User: This nanobody covers a patch of strands and adjoining loops on its target, a DUF2171 domain-containing protein from a Deltaproteobacteria bacterium.

Target: MDNQDRPAPPAASAPADQFYRGRIVRLSSGRQSGVVQSYSTGREIPFAFAHVVVLGDKRRFDDLHIATEVAYDVSWTSSGLRISVMKILN

Starting binder: QVQLVESGGGLVQAGDSLRLSCAASGRTFSIRRLGWFRQAPGKERERVASISSITDSTDYADSVKGRFTISRDNAKRTLYLQMNTLKPEDTAVYYCAALLLDLTTYWGQGTQVTVSS

Computed backbone of the complex, before any changes:
């Protein structure tokens, strides 16, 4: 929010420690969508893969499995919070 | 722990511009994202625009792209929505929202925008 709490964002390589961590708890291959459960809050946060900015070496929906660990960020949609950025960690 | 107060709403004619403001106070260091939502009569609340407090990246609903601009002034702890080329379809109560680090959303009380044809 303000300058006291925020490091300068790097253009291409935001550190993973600026992201939340969680794991995939649901996937739908037909819709290419799923749900991440947040480690820190326990909240379940949905995503549509087409709307997610994916970072790192693994970038395909087929790289996701139940229990796959991710680093993620969120944004609002009209229906609630969604994953907006994801890095597949394992 | 965060309070949000909107201002700048009113009655205008189609084609006019308005600028909404949202003053944030309290524990504002925990805010990760700020945004504007709106709710028209008989409709569900919808996202209009948001901005990351980390990266300043912005996003907009398709219906407002090119007409609305979200911005903020960190020194004043104020969020803005510049609304140009207003249409009757933009008539709604506009709400300021803050997403905190714990993923809790705080809401303002809303400000009415009415666009007559």
């Amino acid at each position: 929010m303000d300058n006291q709490d925020r490091p300068a964002p790097p253009a291409a390589s935001a550190p993973a420690d600026q992201f939340y961590r969680g794991r995939i708890v649901r996937l739908s291959s037909g819709r290419q969508s799923g749900v991440v459960q947040s480690y820190s809050t326990g909240r379940e946060i949905p995503f549509a893969f087409a709307h997610v900015v994916v970072l790192g070496d693994k970038r395909r929906f087929d790289d996701l499995h139940i229990a796959t660990e991710v680093a993620y960020d969120v944004s609002w949609t009209s229906s609630g919070l969604r994953i907006s950025v994801m890095k597949i960690l394992n | 722990q965060v309070q949000l107060v909107e201002s700048g709403g009113g009655l205008v004619q189609a084609g006019d511009s308005l600028r909404l403001s949202c003053a944030a106070s309290g524990r504002t260091f925990s805010i990760r994202r700020l945004g504007w939502f709106r709710q028209a009569p008989g409709k569900e609340r919808e996202r209009v625009a948001s901005i990351s407090s980390i990266t300043d990246s912005t996003d907009y609903a398709d219906s407002v792209k090119g007409r609305f601009t979200i911005s903020r002034d960190n020194a004043k702890r104020t969020l803005y929505l510049q609304m140009n080329t207003l249409k009757p379809e933009d008539t709604a109560v506009y709400y300021c929202a803050a997403l905190l680090l714990d993923l809790t959303t705080y809401w303002g009380q809303g400000t009415q925008v009415t666009v007559s044809s």

How should I read the comparisons?

Model: All structures and outcomes are computed, and none is confirmed by experiment. Each mutant is compared with the parent, the best design so far. Changes are always in the binder, and numbering runs sequentially along each chain, with no antibody scheme.

User: Binder T55, in CDR2, has no steady contact. Would swapping the parent for T55I improve our hit?

Model: No, it's predicted to be a lateral change, so the parent stays. I55 meets target P10 and A14, but the pose shifts and binder R47 loses target T77 and S78, perhaps cancelling any benefit.

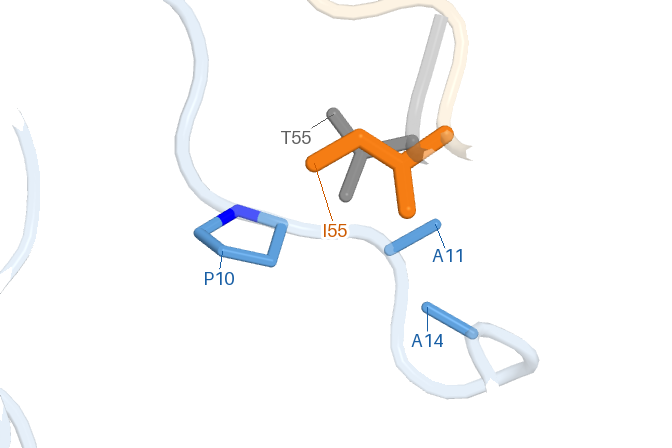
T55I near target P10, A11 and A14, with old side chains gray, new ones orange and target residues blue. In every panel, a dashed line is a polar contact in that particular model; the text counts only contacts that most of the models share.

User: In CDR3, L99 packs against target W76 and L81, and L101 makes a backbone hydrogen bond to target Y20. Would you expect L99W+L101F to help engagement?

Model: No, it should hinder engagement greatly. No reliable pose emerges. Tryptophan may crowd the space beside W76, but neither change is isolated.

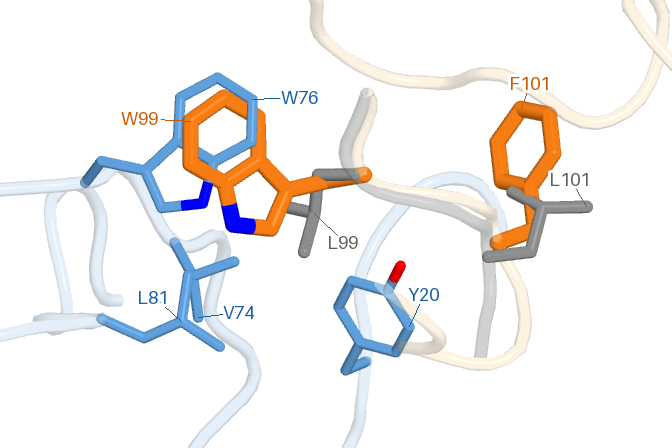
L99W+L101F with target Y20, V74, W76 and L81.

User: I'm thinking about F29W+L101F. F29, in CDR1, grazes target D5, and L101 has that bond to Y20. Worth it?

Model: Probably not; binding is predicted to fall, again without a dependable pose. L101F is common to both setbacks, making it a suspect, though either bulkier residue could contribute.

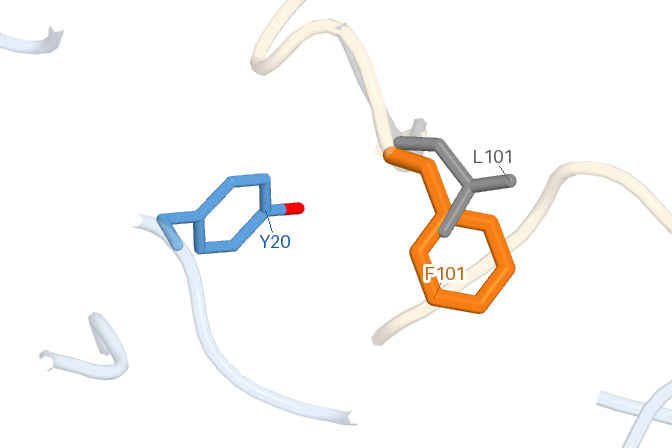
L101F beside target Y20.

User: S52, in CDR2, has no steady partner, and T104, in CDR3, brushes target R43. After S52I+T104S, does the binder bind more or less avidly?

Model: Much less avidly, the prediction suggests. The binder finds no convincing placement, and the sparse original contacts don't explain why.

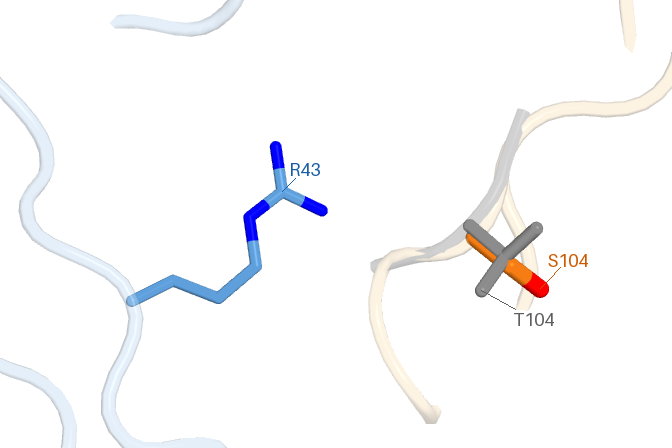
T104S beside target R43.

User: With T55 free and T104 brushing target R43, is binding tighter or looser after T55I+T104N?

Model: Much tighter, as modelled, and this becomes the parent. In a shifted pose, I55 packs against target F19 and V85, a hydrophobic surface suited to isoleucine. Binder R33 takes over the salt bridge to target D73 from R32 and hydrogen-bonds to target S75, while binder S52 bonds to D73. Binder R47 loses T77 and S78. Since T55I alone was neutral, N104 seems to matter, alone or in combination, although it only skims R43.

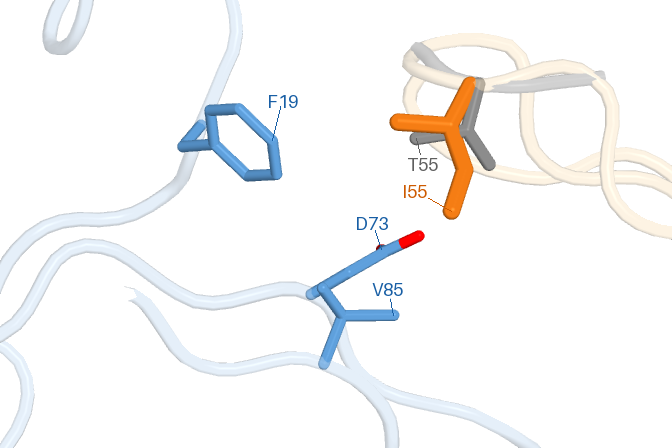
T55I with target F19, D73 and V85.

User: R27, in CDR1, has no steady contact, and L101 now grazes target Y20, S40 and T41. True or false: R27G+L101F strengthens binding.

Model: False; predicted binding gets much weaker. G27 stays free, and F101 makes a backbone bond to Y20. The pose moves, and target D73 regains binder R32 but loses R33 and S52, which may explain the drop. Binder I54 also leaves target F19.

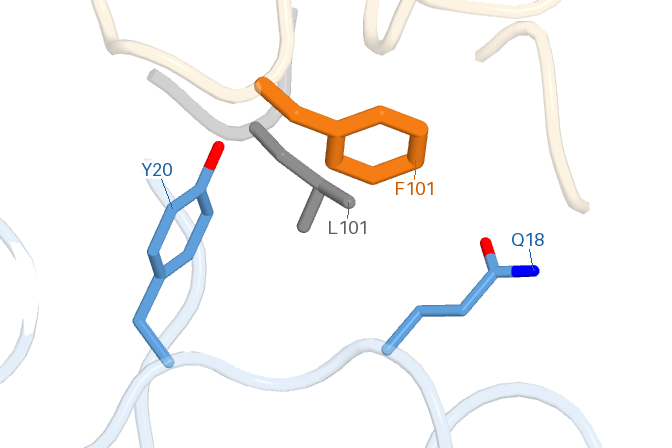
L101F with target Q18 and Y20.

User: D56, in CDR2, lacks a steady partner, and L101 has those same light contacts. Would swapping the parent for D56G+L101E improve our hit?

Model: Yes, a predicted improvement, and both changes carry forward. G56 remains free, and E101 only brushes target Y20 and S40. The contacts neither explain the gain nor show which change supplies it.

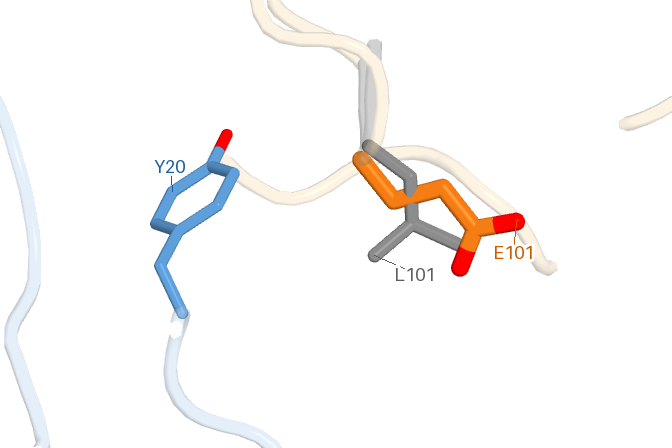
L101E beside target Y20.

User: I55 rests on target F19. L103, in CDR3, packs against target Y20, R43, I45 and L81, with a backbone bond to R43. Would you expect I55F+L103A to help?

Model: No, it should hinder engagement severely, and no trustworthy pose appears. Phenylalanine may fit poorly beside F19, or alanine may leave a gap; the pair can't distinguish these.

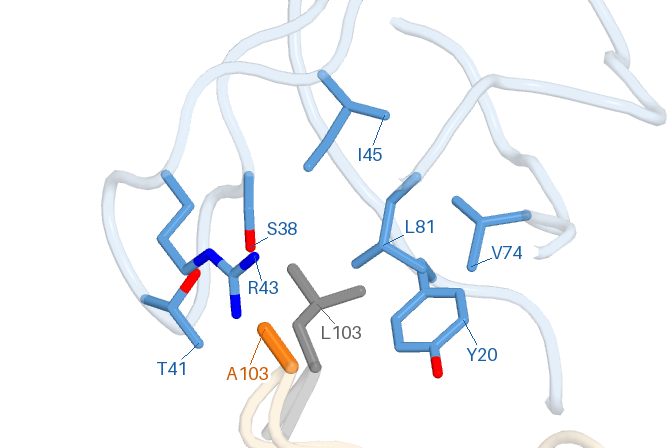
L103A with target Y20, R43, I45, L81 and neighbours.

User: I'm thinking about S53F in CDR2, where serine has no steady contact. Worth it?

Model: Probably, yes. A gain in binding is predicted, making this the parent. F53 just grazes target Q18, but neighbouring binder I54 now packs against target Y20, so the ring may help indirectly by settling the loop.

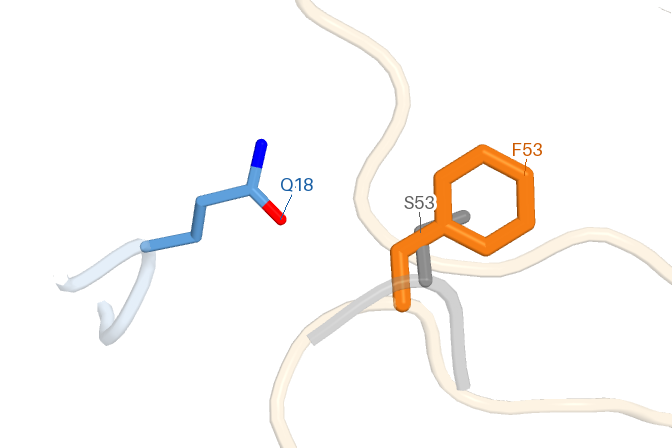
S53F beside target Q18.

User: I55 sits against target F19 and V85, while T105, in CDR3, packs against and hydrogen-bonds to target W76. More or less avid after I55G+T105D?

Model: Far less avid, by prediction. Neither new residue keeps a steady contact, the pose shifts, and binder L99 loses target V74. Glycine has no side chain to pack, and aspartate is a poor partner for an aromatic face, so both plausibly contribute.

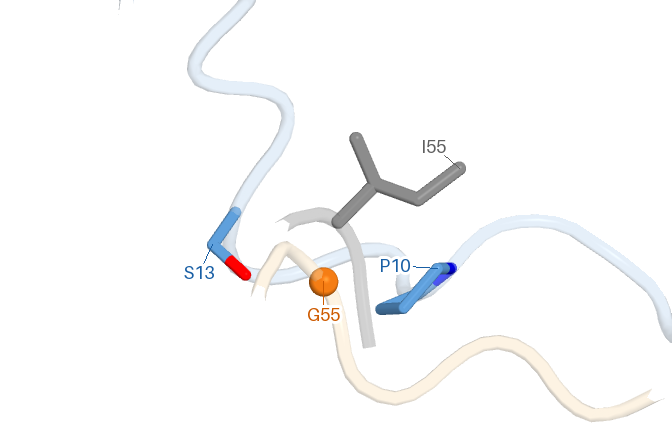
I55G with target P10 and S13.

User: I54, in CDR2, lies against target Q18, F19, Y20 and D73. Tighter or looser after I54A?

Model: Neither, really, in the prediction, so the parent stays. A54 keeps F19 and D73, while binder F53 settles against Q18, perhaps compensating. That also cautions against crediting the earlier gain wholly to I54 meeting Y20.

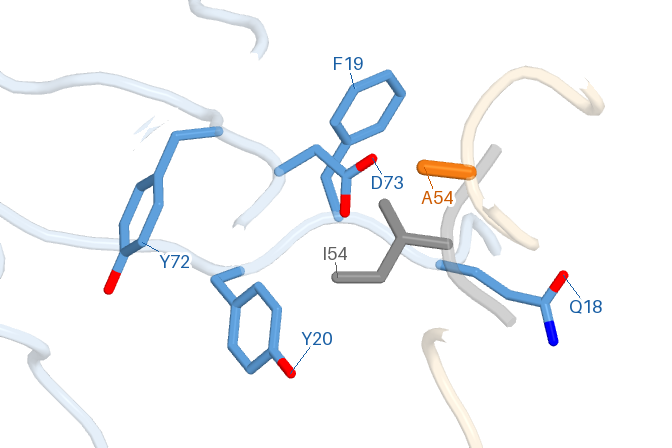
I54A with target Q18, F19, Y20, Y72 and D73.

User: G26, in CDR1, has no steady contact. L103 keeps its backbone bond and packs against target Y20, R43, I45, V74 and L81. True or false: G26E+L103K strengthens binding.

Model: False; modelled binding gets much weaker. E26 stays free, and K103 keeps the bond but packs only against target T41 and R43. The pose shifts, and target Y20 trades its bond with binder L100 for one with E101. A positive charge probably suits this greasy pocket beside an arginine poorly, though G26E could contribute.

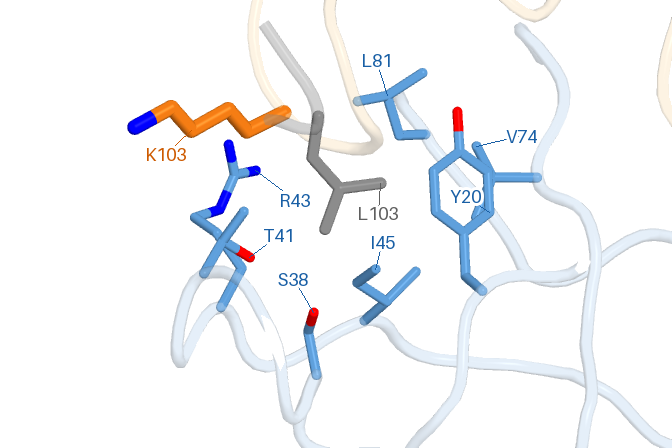
L103K with target Y20, T41, R43, I45 and neighbours.

User: L99 packs against target V74, W76 and L81, and L103 fills that same pocket. Would swapping the parent for L99T+L103Y improve our hit?

Model: No, a large predicted setback. Y103 packs widely and hydrogen-bonds to target S38 and Y72, but T99 keeps only W76, and neither reaches V74. Lost packing at 99 or crowding at 103 may outweigh the new bonds.

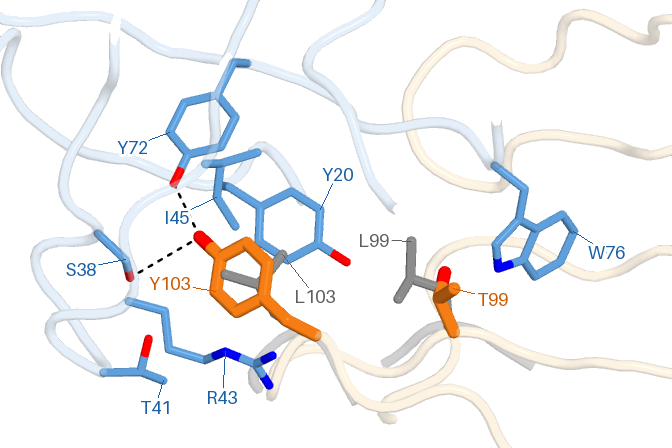
L99T+L103Y with target S38, Y72, W76 and neighbours.

User: S52 hydrogen-bonds to target D73, and F53 grazes target Q18. Would you expect S52N+F53K to help?

Model: No, it should hinder engagement considerably. N52 keeps the bond, but K53 has no steady partner. The pose shifts, binder R33 loses its salt bridge to D73, and binder I54 leaves target F19 and Y20. Either change might unsettle CDR2.

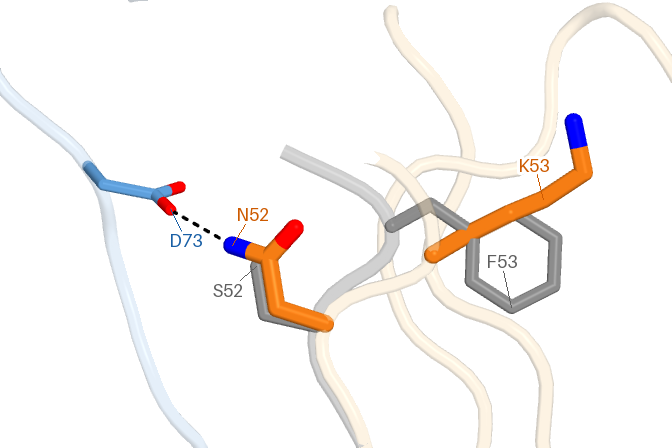
S52N+F53K near target D73.

User: I'm thinking about L34I+L103S. L34, in CDR1, skims target W76, and L103 occupies the pocket around target I45. Worth it?

Model: Not for binding; no change is expected, and the parent stays. I34 still skims W76, while S103 packs only against target R43. The contacts don't explain this tolerance. Unless I34 compensates, leucine's packing is dispensable, so the earlier losses involving 103 may reflect unsuitable replacements or the accompanying changes.

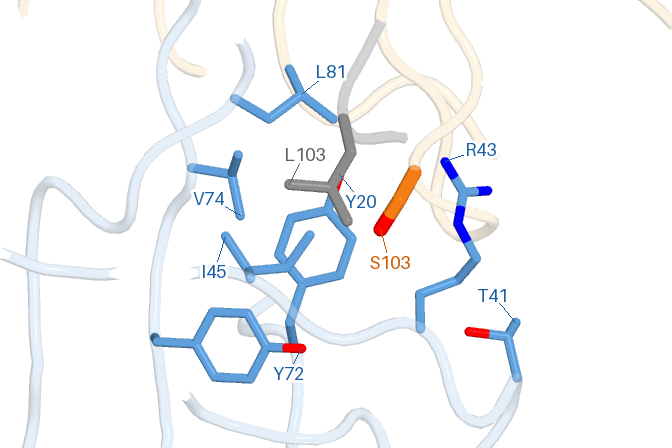
L103S with target Y20, R43, I45 and neighbours.

User: T105 packs against and hydrogen-bonds to target W76. More or less avid after T105W?

Model: Far less avid, the prediction says, with no credible pose. Threonine's hydroxyl and compact shape probably suit a spot beside W76 that has no room for another large ring.

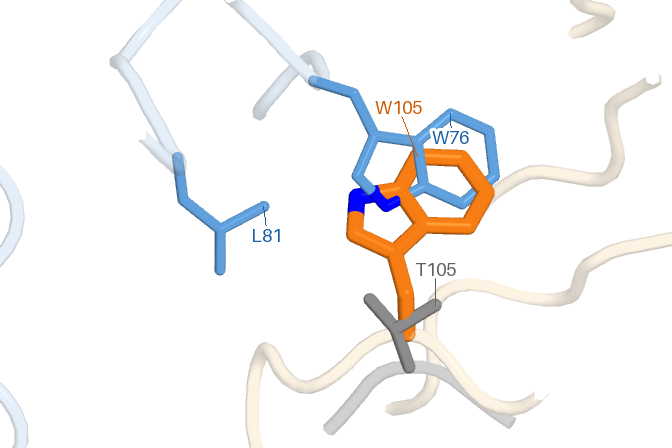
T105W with target W76 and L81.

User: L100, in CDR3, makes a backbone hydrogen bond to target Y20. Tighter or looser after L100Q?

Model: Neither, really, as computed, so leucine stays. Q100 keeps the bond, which presumably depends little on the side chain.

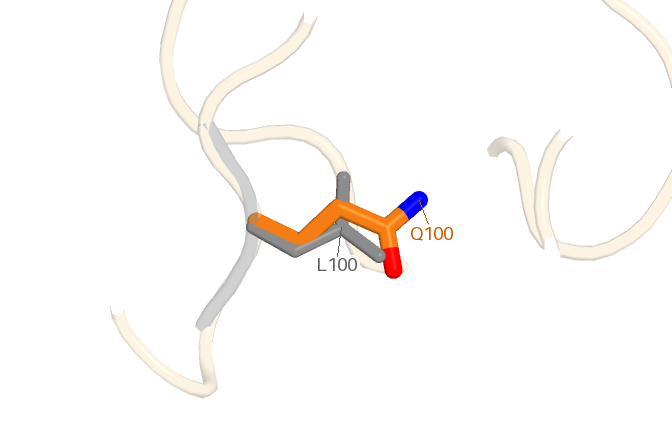
L100Q, with no target residue close enough to draw.

User: R32, in CDR1, hydrogen-bonds to the backbone of target Q18 and packs against Q18 and Y20. True or false: R32Q strengthens binding.

Model: False; predicted binding gets much weaker. Q32 retains only Y20, and binder L103 loses target L81. Glutamine likely lacks the reach to lie along Y20 while bonding to Q18.

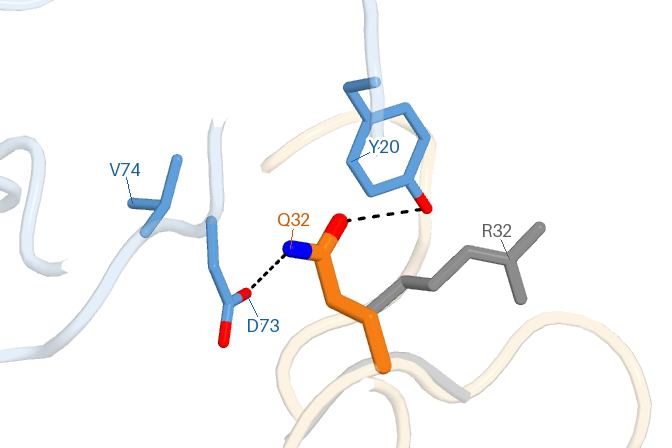
R32Q with target Y20, D73 and V74.

User: Which design is best overall, and what does this target want?

Model: The best carries S53F+T55I+D56G+L101E+T104N, and its predicted binding is far better than the start's.

Final binder: QVQLVESGGGLVQAGDSLRLSCAASGRTFSIRRLGWFRQAPGKERERVASISFIIGSTDYADSVKGRFTISRDNAKRTLYLQMNTLKPEDTAVYYCAALLEDLNTYWGQGTQVTVSS

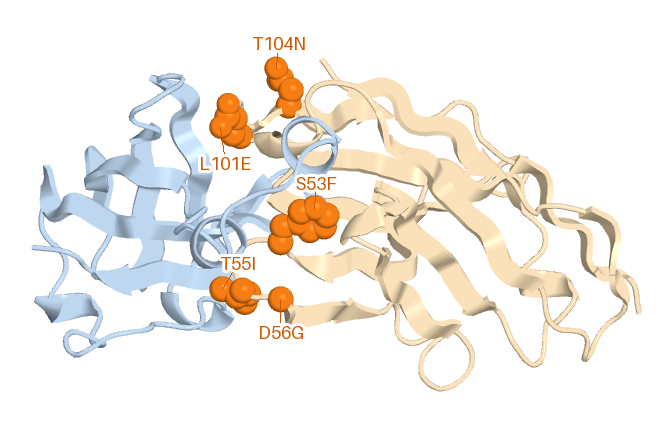
The final complex, with the target pale blue, the binder pale orange and changed side chains as orange spheres.

The predictions favor surrounding target W76 with binder F37, R47, S50, A97, L99 and T105, keeping a small hydroxyl-bearing residue at 105 and probably leucine at 99. They favor arginine at binder 32 for target Q18 and Y20, and poses where binder R33 and S52 both hold target D73. Phenylalanine suits binder 53, and isoleucine at 55 suits target F19 and V85 when accompanied by N104, which hydrogen-bonds to target R43 in the final complex. G56 and E101 are supported only as a pair.

Binder 54 tolerates alanine, 100 tolerates glutamine, and 103 accepts serine alongside L34I. The clearest things to avoid are glutamine at 32 and tryptophan at 105. Aromatics at 99, 101 or 103 and lysine at 103 also look unfavorable, though each appears only with another change.